# Shaping a minibinder for a bacterial EF-hand domain-containing protein

The target is an EF-hand domain-containing protein from bacteria.

Target sequence: MIDYTKFDVMFMDEVIASVDLKPEGSDKPYVINYIKGFNKQFSPDSEGYITKEELERWLKWRVFPSTRVNAKELLAKLGLNNYNRWAIVRKTHGVMADDEIWIRFKGETLKHRDVTLRKYLYYPEEA

Starting binder sequence: MTRYEKMVLGDIAFEALNLNARIMRLLLKLHGLRSREDREEYARASAARDVARAIFDSLEKELN

The predicted pose of the binder on its target:
Amino acid sequence: MIDYTKFDVMFMDEVIASVDLKPEGSDKPYVINYIKGFNKQFSPDSEGYITKEELERWLKWRVFPSTRVNAKELLAKLGLNNYNRWAIVRKTHGVMADDEIWIRFKGETLKHRDVTLRKYLYYPEEA
Amino acid sequence: MTRYEKMVLGDIAFEALNLNARIMRLLLKLHGLRSREDREEYARASAARDVARAIFDSLEKELN
Repeated sequence: MIDYTKFDVMFMDEVIASVDLKPEGSDKPYVINYIKGFNKQFSPDSEGYITKEELERWLKWRVFPSTRVNAKELLAKLGLNNYNRWAIVRKTHGVMADDEIWIRFKGETLKHRDVTLRKYLYYPEEA
Repeated sequence: MTRYEKMVLGDIAFEALNLNARIMRLLLKLHGLRSREDREEYARASAARDVARAIFDSLEKELN
């Protein structure tokens, strides 16, 4: 069973952050960064919470923008009628061509090889 | 400028933002920003990313 309220931020097959969208006792997302420095994903307060606005800004760069020239075609390929970033990321896992970061929801057993847009680049021995 | 032209420019700005962000990450990862040359390249990429972000946000606002 997949719980879409909780996910890991992945760098290839390494977990670099975790996010709880509905933590007990707060309406703000709870996050843990496991990697500091350049791969740090979030800037939580002293209690581990981020604002919904920070989360939305982060998510904005994990999916194609609504203004993309072929956005309607991409939505149709995903089986979606309307642009909604969470609906898109549940289908794409936040994979973007320009980096190795993606989203794995709680209960998923996917690996980077299963989600990457550039499988030939990263796993050429499997060609 | 037509709606289509704004969409195309926005897509270009989105890609420029992402490419410069990747340059910044690679400079940190591979070099650690220890040399003045690397710090200058990081600063240039950061400035280019900021410009690209501003352009994208402006076009996105106009299109929505």

All structures and binding effects described here are computed predictions, not measurements.

## The binder's ends and the target's S66–V69 loop

The first candidate carries N64L, at a terminal binder residue that only grazes the target's S66 and T67. With this mutation, the binder is predicted to grip the target worse. It has no reliable bound position, and so slight a contact does not explain why. The starting design remains the current lead, the base for each candidate until one improves on it.

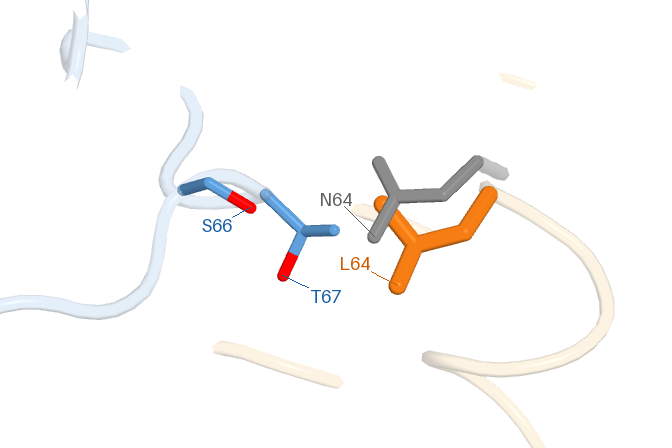
N64L beside target S66 and T67, with the old side chain in gray, the new one in orange and target residues in blue. In every panel, a dashed line is a polar contact in that particular model; some don't hold up in repeat predictions, and the text doesn't count them.

M7E changes a methionine in the binder's first helix that rests against target V69. Carrying it, the binder forms a predicted interaction far weaker than that of the current lead. The complex cannot be modelled with confidence. A likely reason is that glutamate gives up favorable contact with water and gains little from a hydrophobic valine.

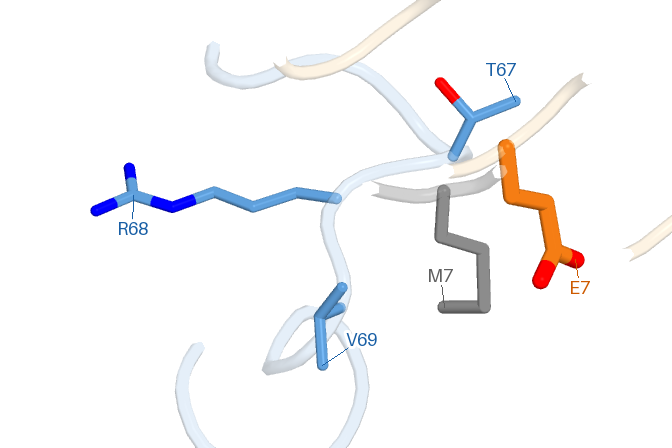
M7E near target T67, R68 and V69.

The next candidate combines M7D, L19H and F56K. Binder M7 meets target V69, L19 brushes target D98, and F56, in the second helix, lies against target W61 and P65. Once these mutations are made, the binder is expected to bind far more loosely. Its placement is uncertain. Putting charges at hydrophobic contacts is plausibly costly, though no single mutation can be blamed.

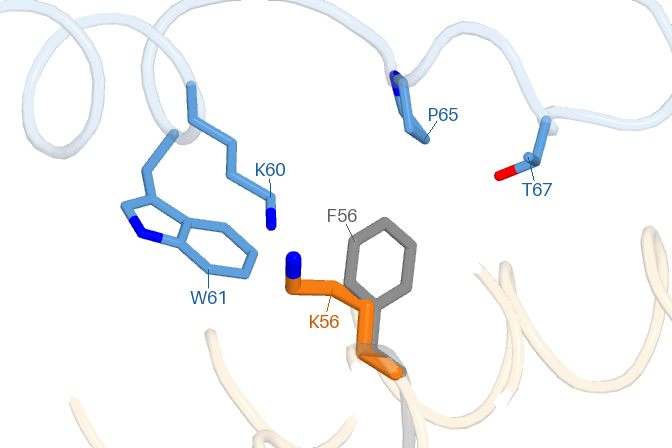
F56K overlaid on the current lead's pose, with target K60, W61, P65 and T67.

## Charged contacts around the target's W61

F56R, D57Q and E60D alter the second helix, where F56 covers target W61 and P65, and D57 and E60 form salt bridges to target K60. With these mutations, the modelled grip is far worse. No dependable pose emerges. Arginine probably replaces the aromatic ring poorly, while neutralizing one acid and shortening the other may weaken the attraction to the lysine.

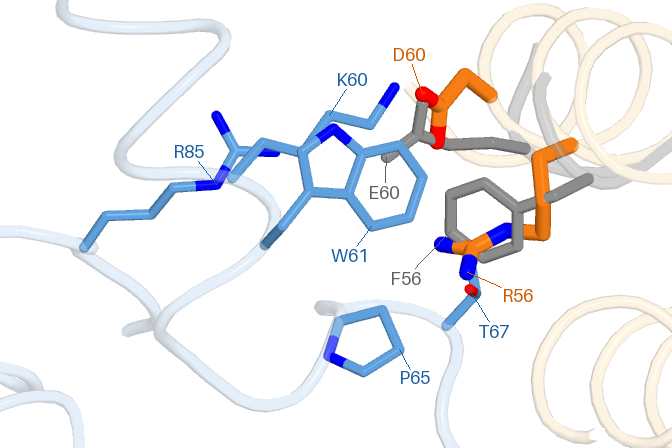
F56R and E60D overlaid on the current lead's pose, with target K60, W61, P65 and R85.

E15R, R25Q and E60Y each replace a charged binder residue. E15 sits near the like charge of target D98, R25 touches target F38 and pairs with target D99, and E60 pairs with target K60. This candidate's predicted interaction is far weaker than the current lead's. Its binding geometry is unresolved, but losing salt bridges may outweigh any relief from repulsion.

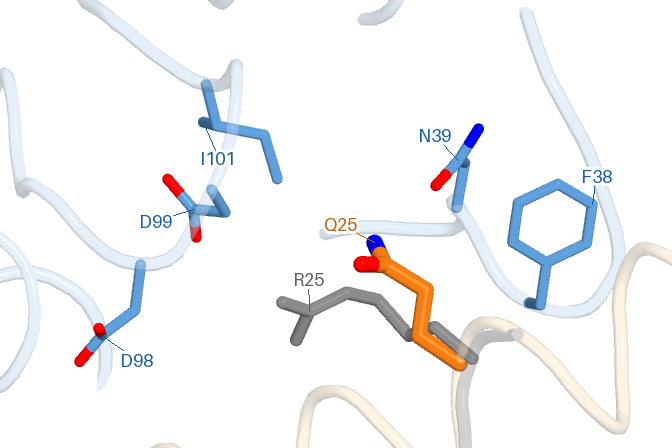
R25Q overlaid on the current lead's pose, with target F38, N39, D98 and D99.

Another candidate joins D11W, F14M and R25V. Binder D11 lies against target R68 and hydrogen-bonds to the backbone of target V69. Binder F14 nestles among the target's W61, P65 and M96, and R25 meets the target's F38 and D99. Once all three are replaced, computed binding is far looser. There is no trustworthy pose, and the cost could come from removing the hydrogen bond, the aromatic ring or the salt bridge.

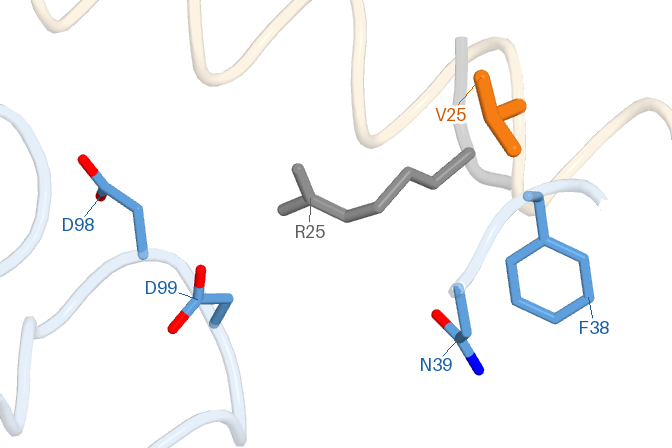
R25V overlaid on the current lead's pose, with target F38, N39, D98 and D99.

D11T and E15Q neutralize two binder acids, the first touching target R68 and V69, the second near target D98. With this pair, the binder is predicted to grip far worse. It cannot be placed reliably. Glutamine should ease the repulsion, so suspicion falls on the loss of D11, although both acids may help attract target R68.

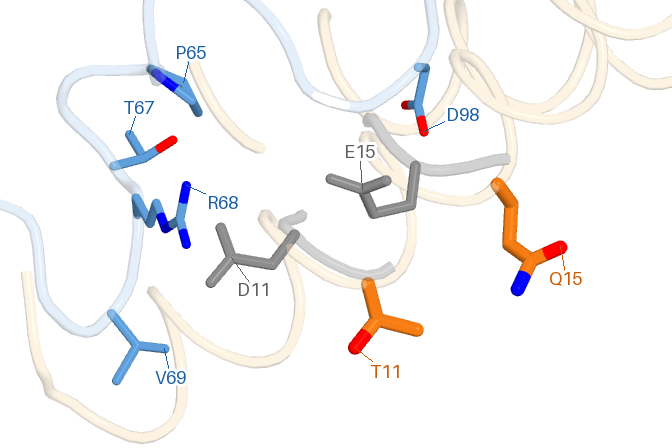
D11T and E15Q overlaid on the current lead's pose, with target R68, V69 and D98.

R53V shortens a second-helix residue that only skims target W61. Carrying it, the binder forms a far weaker predicted interaction than the current lead. The bound arrangement is uncertain, and the arginine's marginal contact does not account for so large a loss.

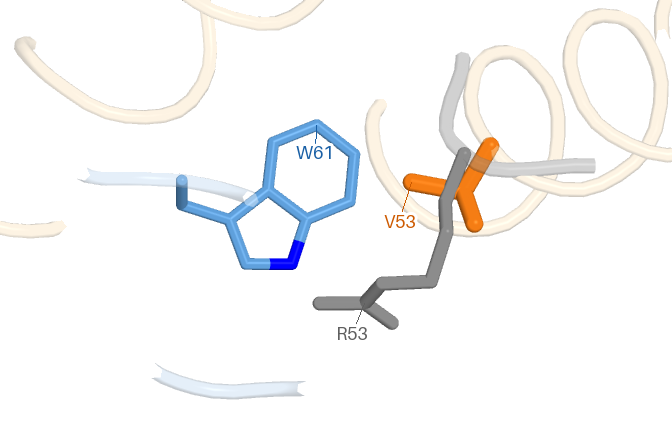
R53V overlaid on the current lead's pose, beside target W61.

## The middle of the first helix

E15D and L19R both sit by target D98, which binder E15 approaches with a like charge and L19 touches lightly. Once both mutations are in place, the binder is predicted to bind far more tightly, and this candidate becomes the current lead.

D15 forms a salt bridge with target R68, while R19 finds no lasting partner. Farther along the helix, binder R25 reaches target I101, L26 meets target F11, and K29 pairs with target E14, though N18 loses its contact with target D98. The shorter acid seems better placed for the target's arginine, and R19 may suit the acidic surroundings, but their contributions cannot be separated.

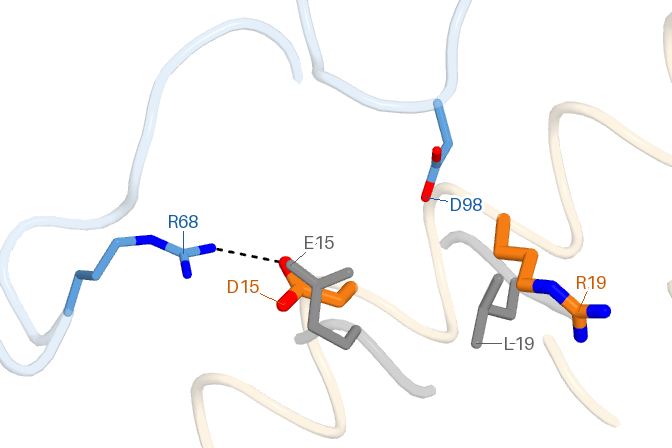
E15D and L19R with target R68 and D98.

L17I and N18W change neighboring binder residues: L17 rests on target W61, and N18 now grazes target W61 and M96. With these mutations, the modelled grip is far worse. I17 still touches target W61, and W18 spreads across the target's W61, M96, D98 and D99. Binder R25 trades its salt bridge to target D99 for one to E100 and leaves target I101, while L26 loses target F11. The bulky tryptophan may disturb how the helix sits, so added contact at one position need not help the whole.

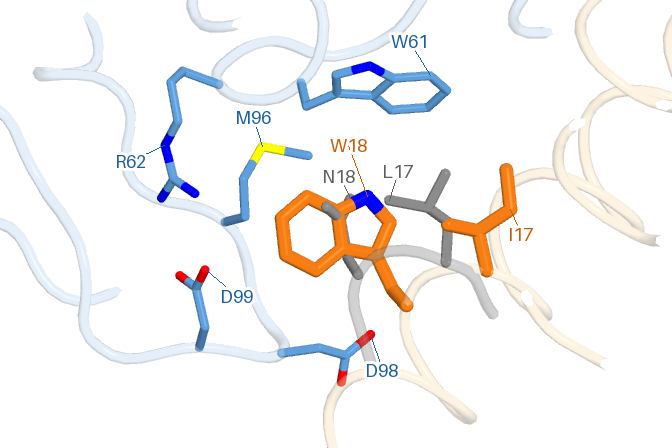
N18W and L17I with target W61, M96, D98 and D99.

## The target's W61 and the patch around its F11

L17M comes with K29E, which reverses the charge of a binder lysine that touches target F11 and pairs with target E14. Binder L17 lies against target W61. Carrying both mutations, the binder forms a predicted interaction that roughly matches that of the current lead, so neither is kept. M17 preserves the tryptophan contact, E29 hydrogen-bonds to target N39, and binder L26 loses target F11. The salt bridge appears dispensable, perhaps because the new hydrogen bond compensates.

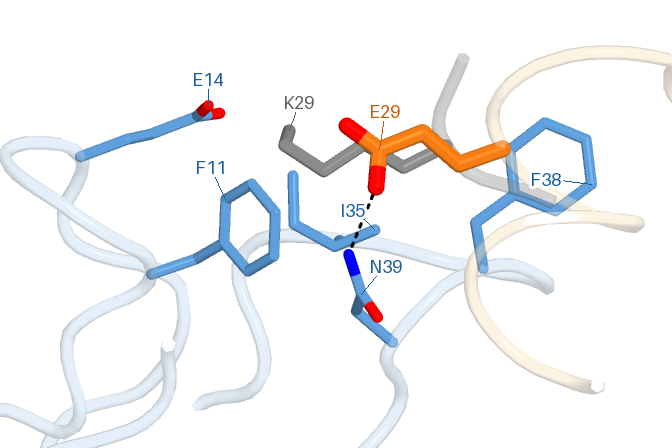
K29E with target F11, E14, F38 and N39.

R53V is now made in the binder carrying D15 and R19, where R53 rests against target W61. Once valine is in place, the binder is expected to bind more tightly, and the mutation joins the current lead. V53 keeps the tryptophan contact, and binder D57 gains a salt bridge with target R57. Removing a positive charge near that arginine may help. The same mutation fares far worse in the starting design, so its effect depends on the surrounding sequence.

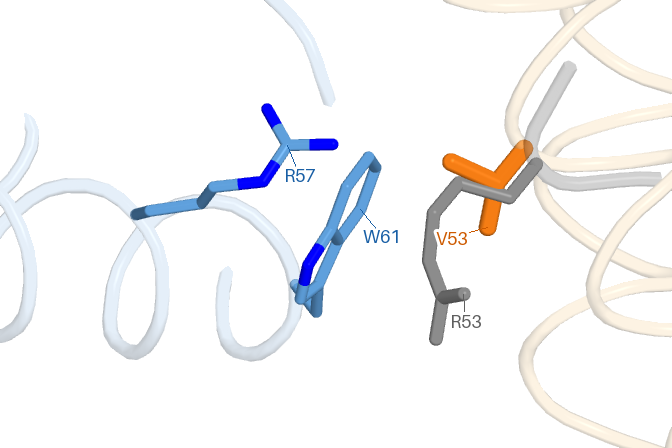
R53V with target R57 and W61.

The next candidate combines L17A, R25F and L28Q. In the current lead, L17 touches target W61, R25 lies against the target's F11, N39 and I101, and L28 meets target F38. With these mutations, the predicted grip is better, and all three are carried forward.

F25 keeps those neighbors, adds the target's I16 and I35, and hydrogen-bonds through its backbone to target N39. A17 still reaches target W61, and Q28 lies along target F38 and N39. Binder R19 and R22 gain contacts with target D98 and D99 respectively, although D15 now sits near the like charge of target D98 and the bridge to target R57 is lost. An aromatic ring in a largely hydrophobic patch is an appealing explanation, but no candidate isolates it.

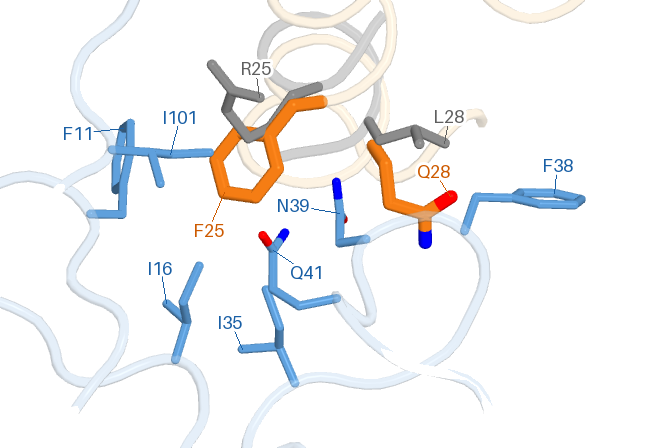
R25F and L28Q with target F11, I16, I35, F38, N39 and I101.

## The binder's F14, F56 and flanking acids

F14N, V53A and F56M all change binder residues touching target W61. F14 also meets target P65 and M96, and F56 meets target K60 and P65. Carrying these mutations, the binder forms a computed interaction far weaker than the current lead's. A53 still touches the tryptophan, but N14 and M56 retain only target P65. The loss of aromatic packing around target W61 is the likeliest cause.

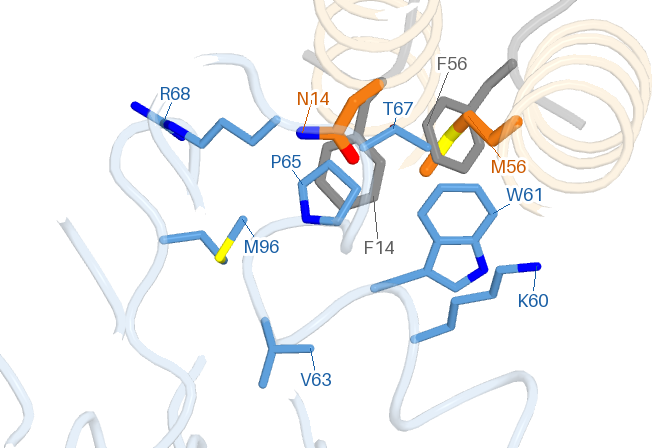
F14N and F56M with target K60, W61, P65 and M96.

D11S, F14Y and N64M come next. Binder D11 engages target R68 and V69, F14 sits among target W61, P65 and M96, and N64 brushes target S66 and T67. Once these are changed, predicted binding is far looser. No clear pose is found. Serine lacks aspartate's charge and reach, and tyrosine's hydroxyl may be hard to accommodate among nonpolar neighbors.

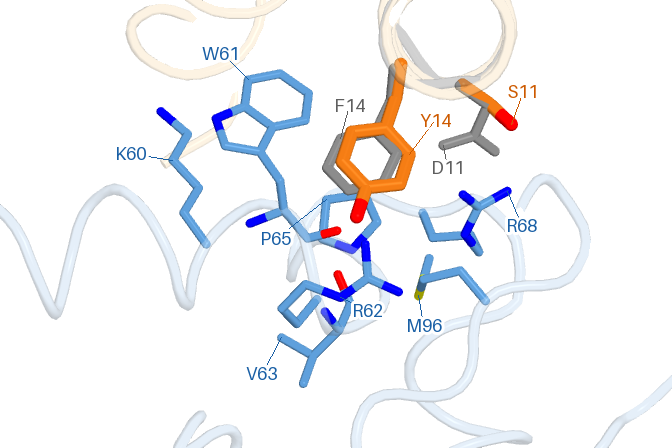
F14Y and D11S overlaid on the current lead's pose, with target W61, P65, R68 and M96.

D11A and R19K replace the binder acid at target R68 and V69 and the arginine lying against target D98. With this pair, the binder is predicted to grip far worse. It takes a different pose, in which neither new residue holds a consistent target contact. Every candidate replacing D11 fares far worse, which suggests that it helps position the helix, though it is never changed alone.

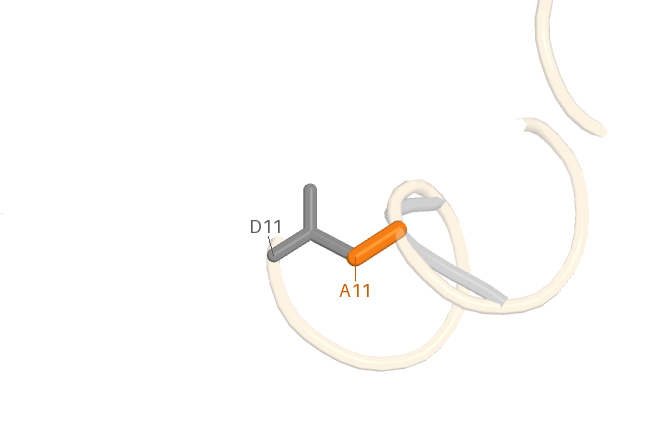
D11A with the old binder overlaid on the new pose and no target residue close enough to draw.

V8R, D15Y and D57W span both binder helices. V8 grazes target V69, D15 pairs with target R68 near target D98, and D57 pairs with target K60. This candidate's modelled interaction is far weaker than the current lead's. Its position on the target is unclear, but exchanging small acids for large rings probably sacrifices useful salt bridges.

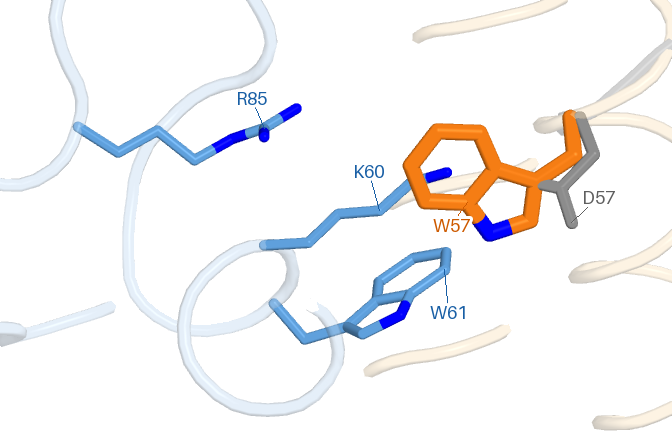
D57W overlaid on the current lead's pose, with target K60, W61 and R85.

Another candidate carries F14W, A17S and L63E. Binder F14 contacts target W61, P65 and M96, A17 touches target W61, and L63 rests on target T67. Once these mutations are made, the binder is expected to bind far more loosely. W14 keeps its neighbors and adds target V63, S17 stays against target W61, and E63 scarcely reaches target T67. The larger ring may fit awkwardly, or the polar replacements may weaken hydrophobic contacts.

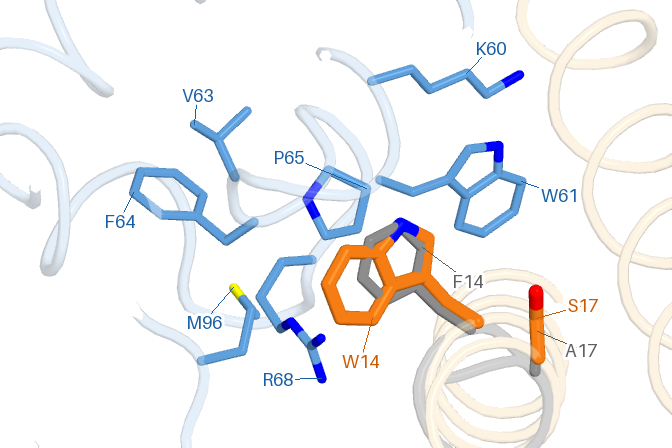
F14W and A17S with target W61, V63, P65 and M96.

F56L alone replaces the binder ring lying against the target's K60, W61 and P65. With leucine here, the predicted grip is worse, so phenylalanine stays. L56 touches only target P65. Hydrophobicity by itself seems insufficient, probably because it takes a broad ring to span this surface.

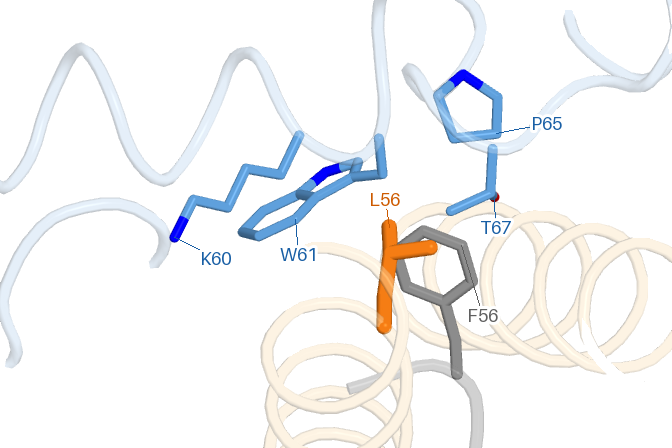
F56L with target K60, W61, P65 and T67.

## The interface as a whole

The best design carries E15D, L17A, L19R, R25F, L28Q and R53V. It is predicted to bind far better than the starting design, and its interface is modelled with confidence.

Final binder sequence: MTRYEKMVLGDIAFDAANRNARIMFLLQKLHGLRSREDREEYARASAARDVAVAIFDSLEKELN

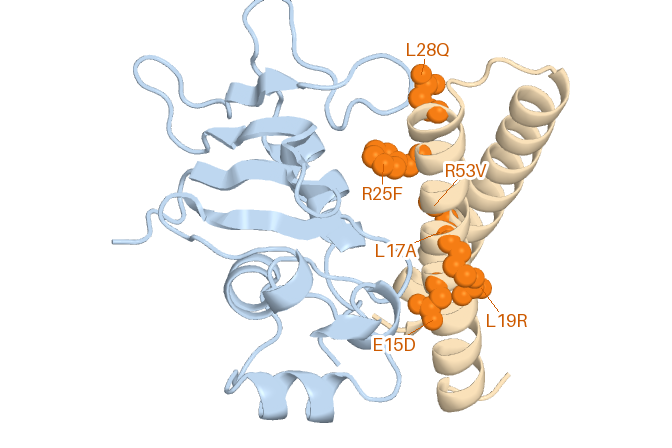
The final complex, with the target in pale blue, the binder in pale orange and side chains that differ from the start as orange spheres.

The predictions favor phenylalanines at binder positions 14 and 56, around the target's W61 and P65, with small nonpolar residues sufficient at 17 and, in the right background, 53. They also favor phenylalanine at 25, facing the target's F11, I16, I35 and I101, at least alongside binder A17 and Q28. At the edge, the best design keeps Y4 and M7 against target V69 and L63 against target T67.

Around this packing, the favored binder has aspartates at 11 and 15 for the target's R68–V69 loop, acids at 57 and 60 for target K60, and arginines at 19 and 22 for the target's acidic D98–E100 stretch. Binder position 29 appears more tolerant.

Single mutations argue against an acid at binder position 7 and leucine at 56 or 64. With less certainty, because the mutations come in groups, the predictions also discourage replacing binder D11 or F14, putting a bulky ring at 18, placing a positive charge at 56, and removing the acids that face target K60.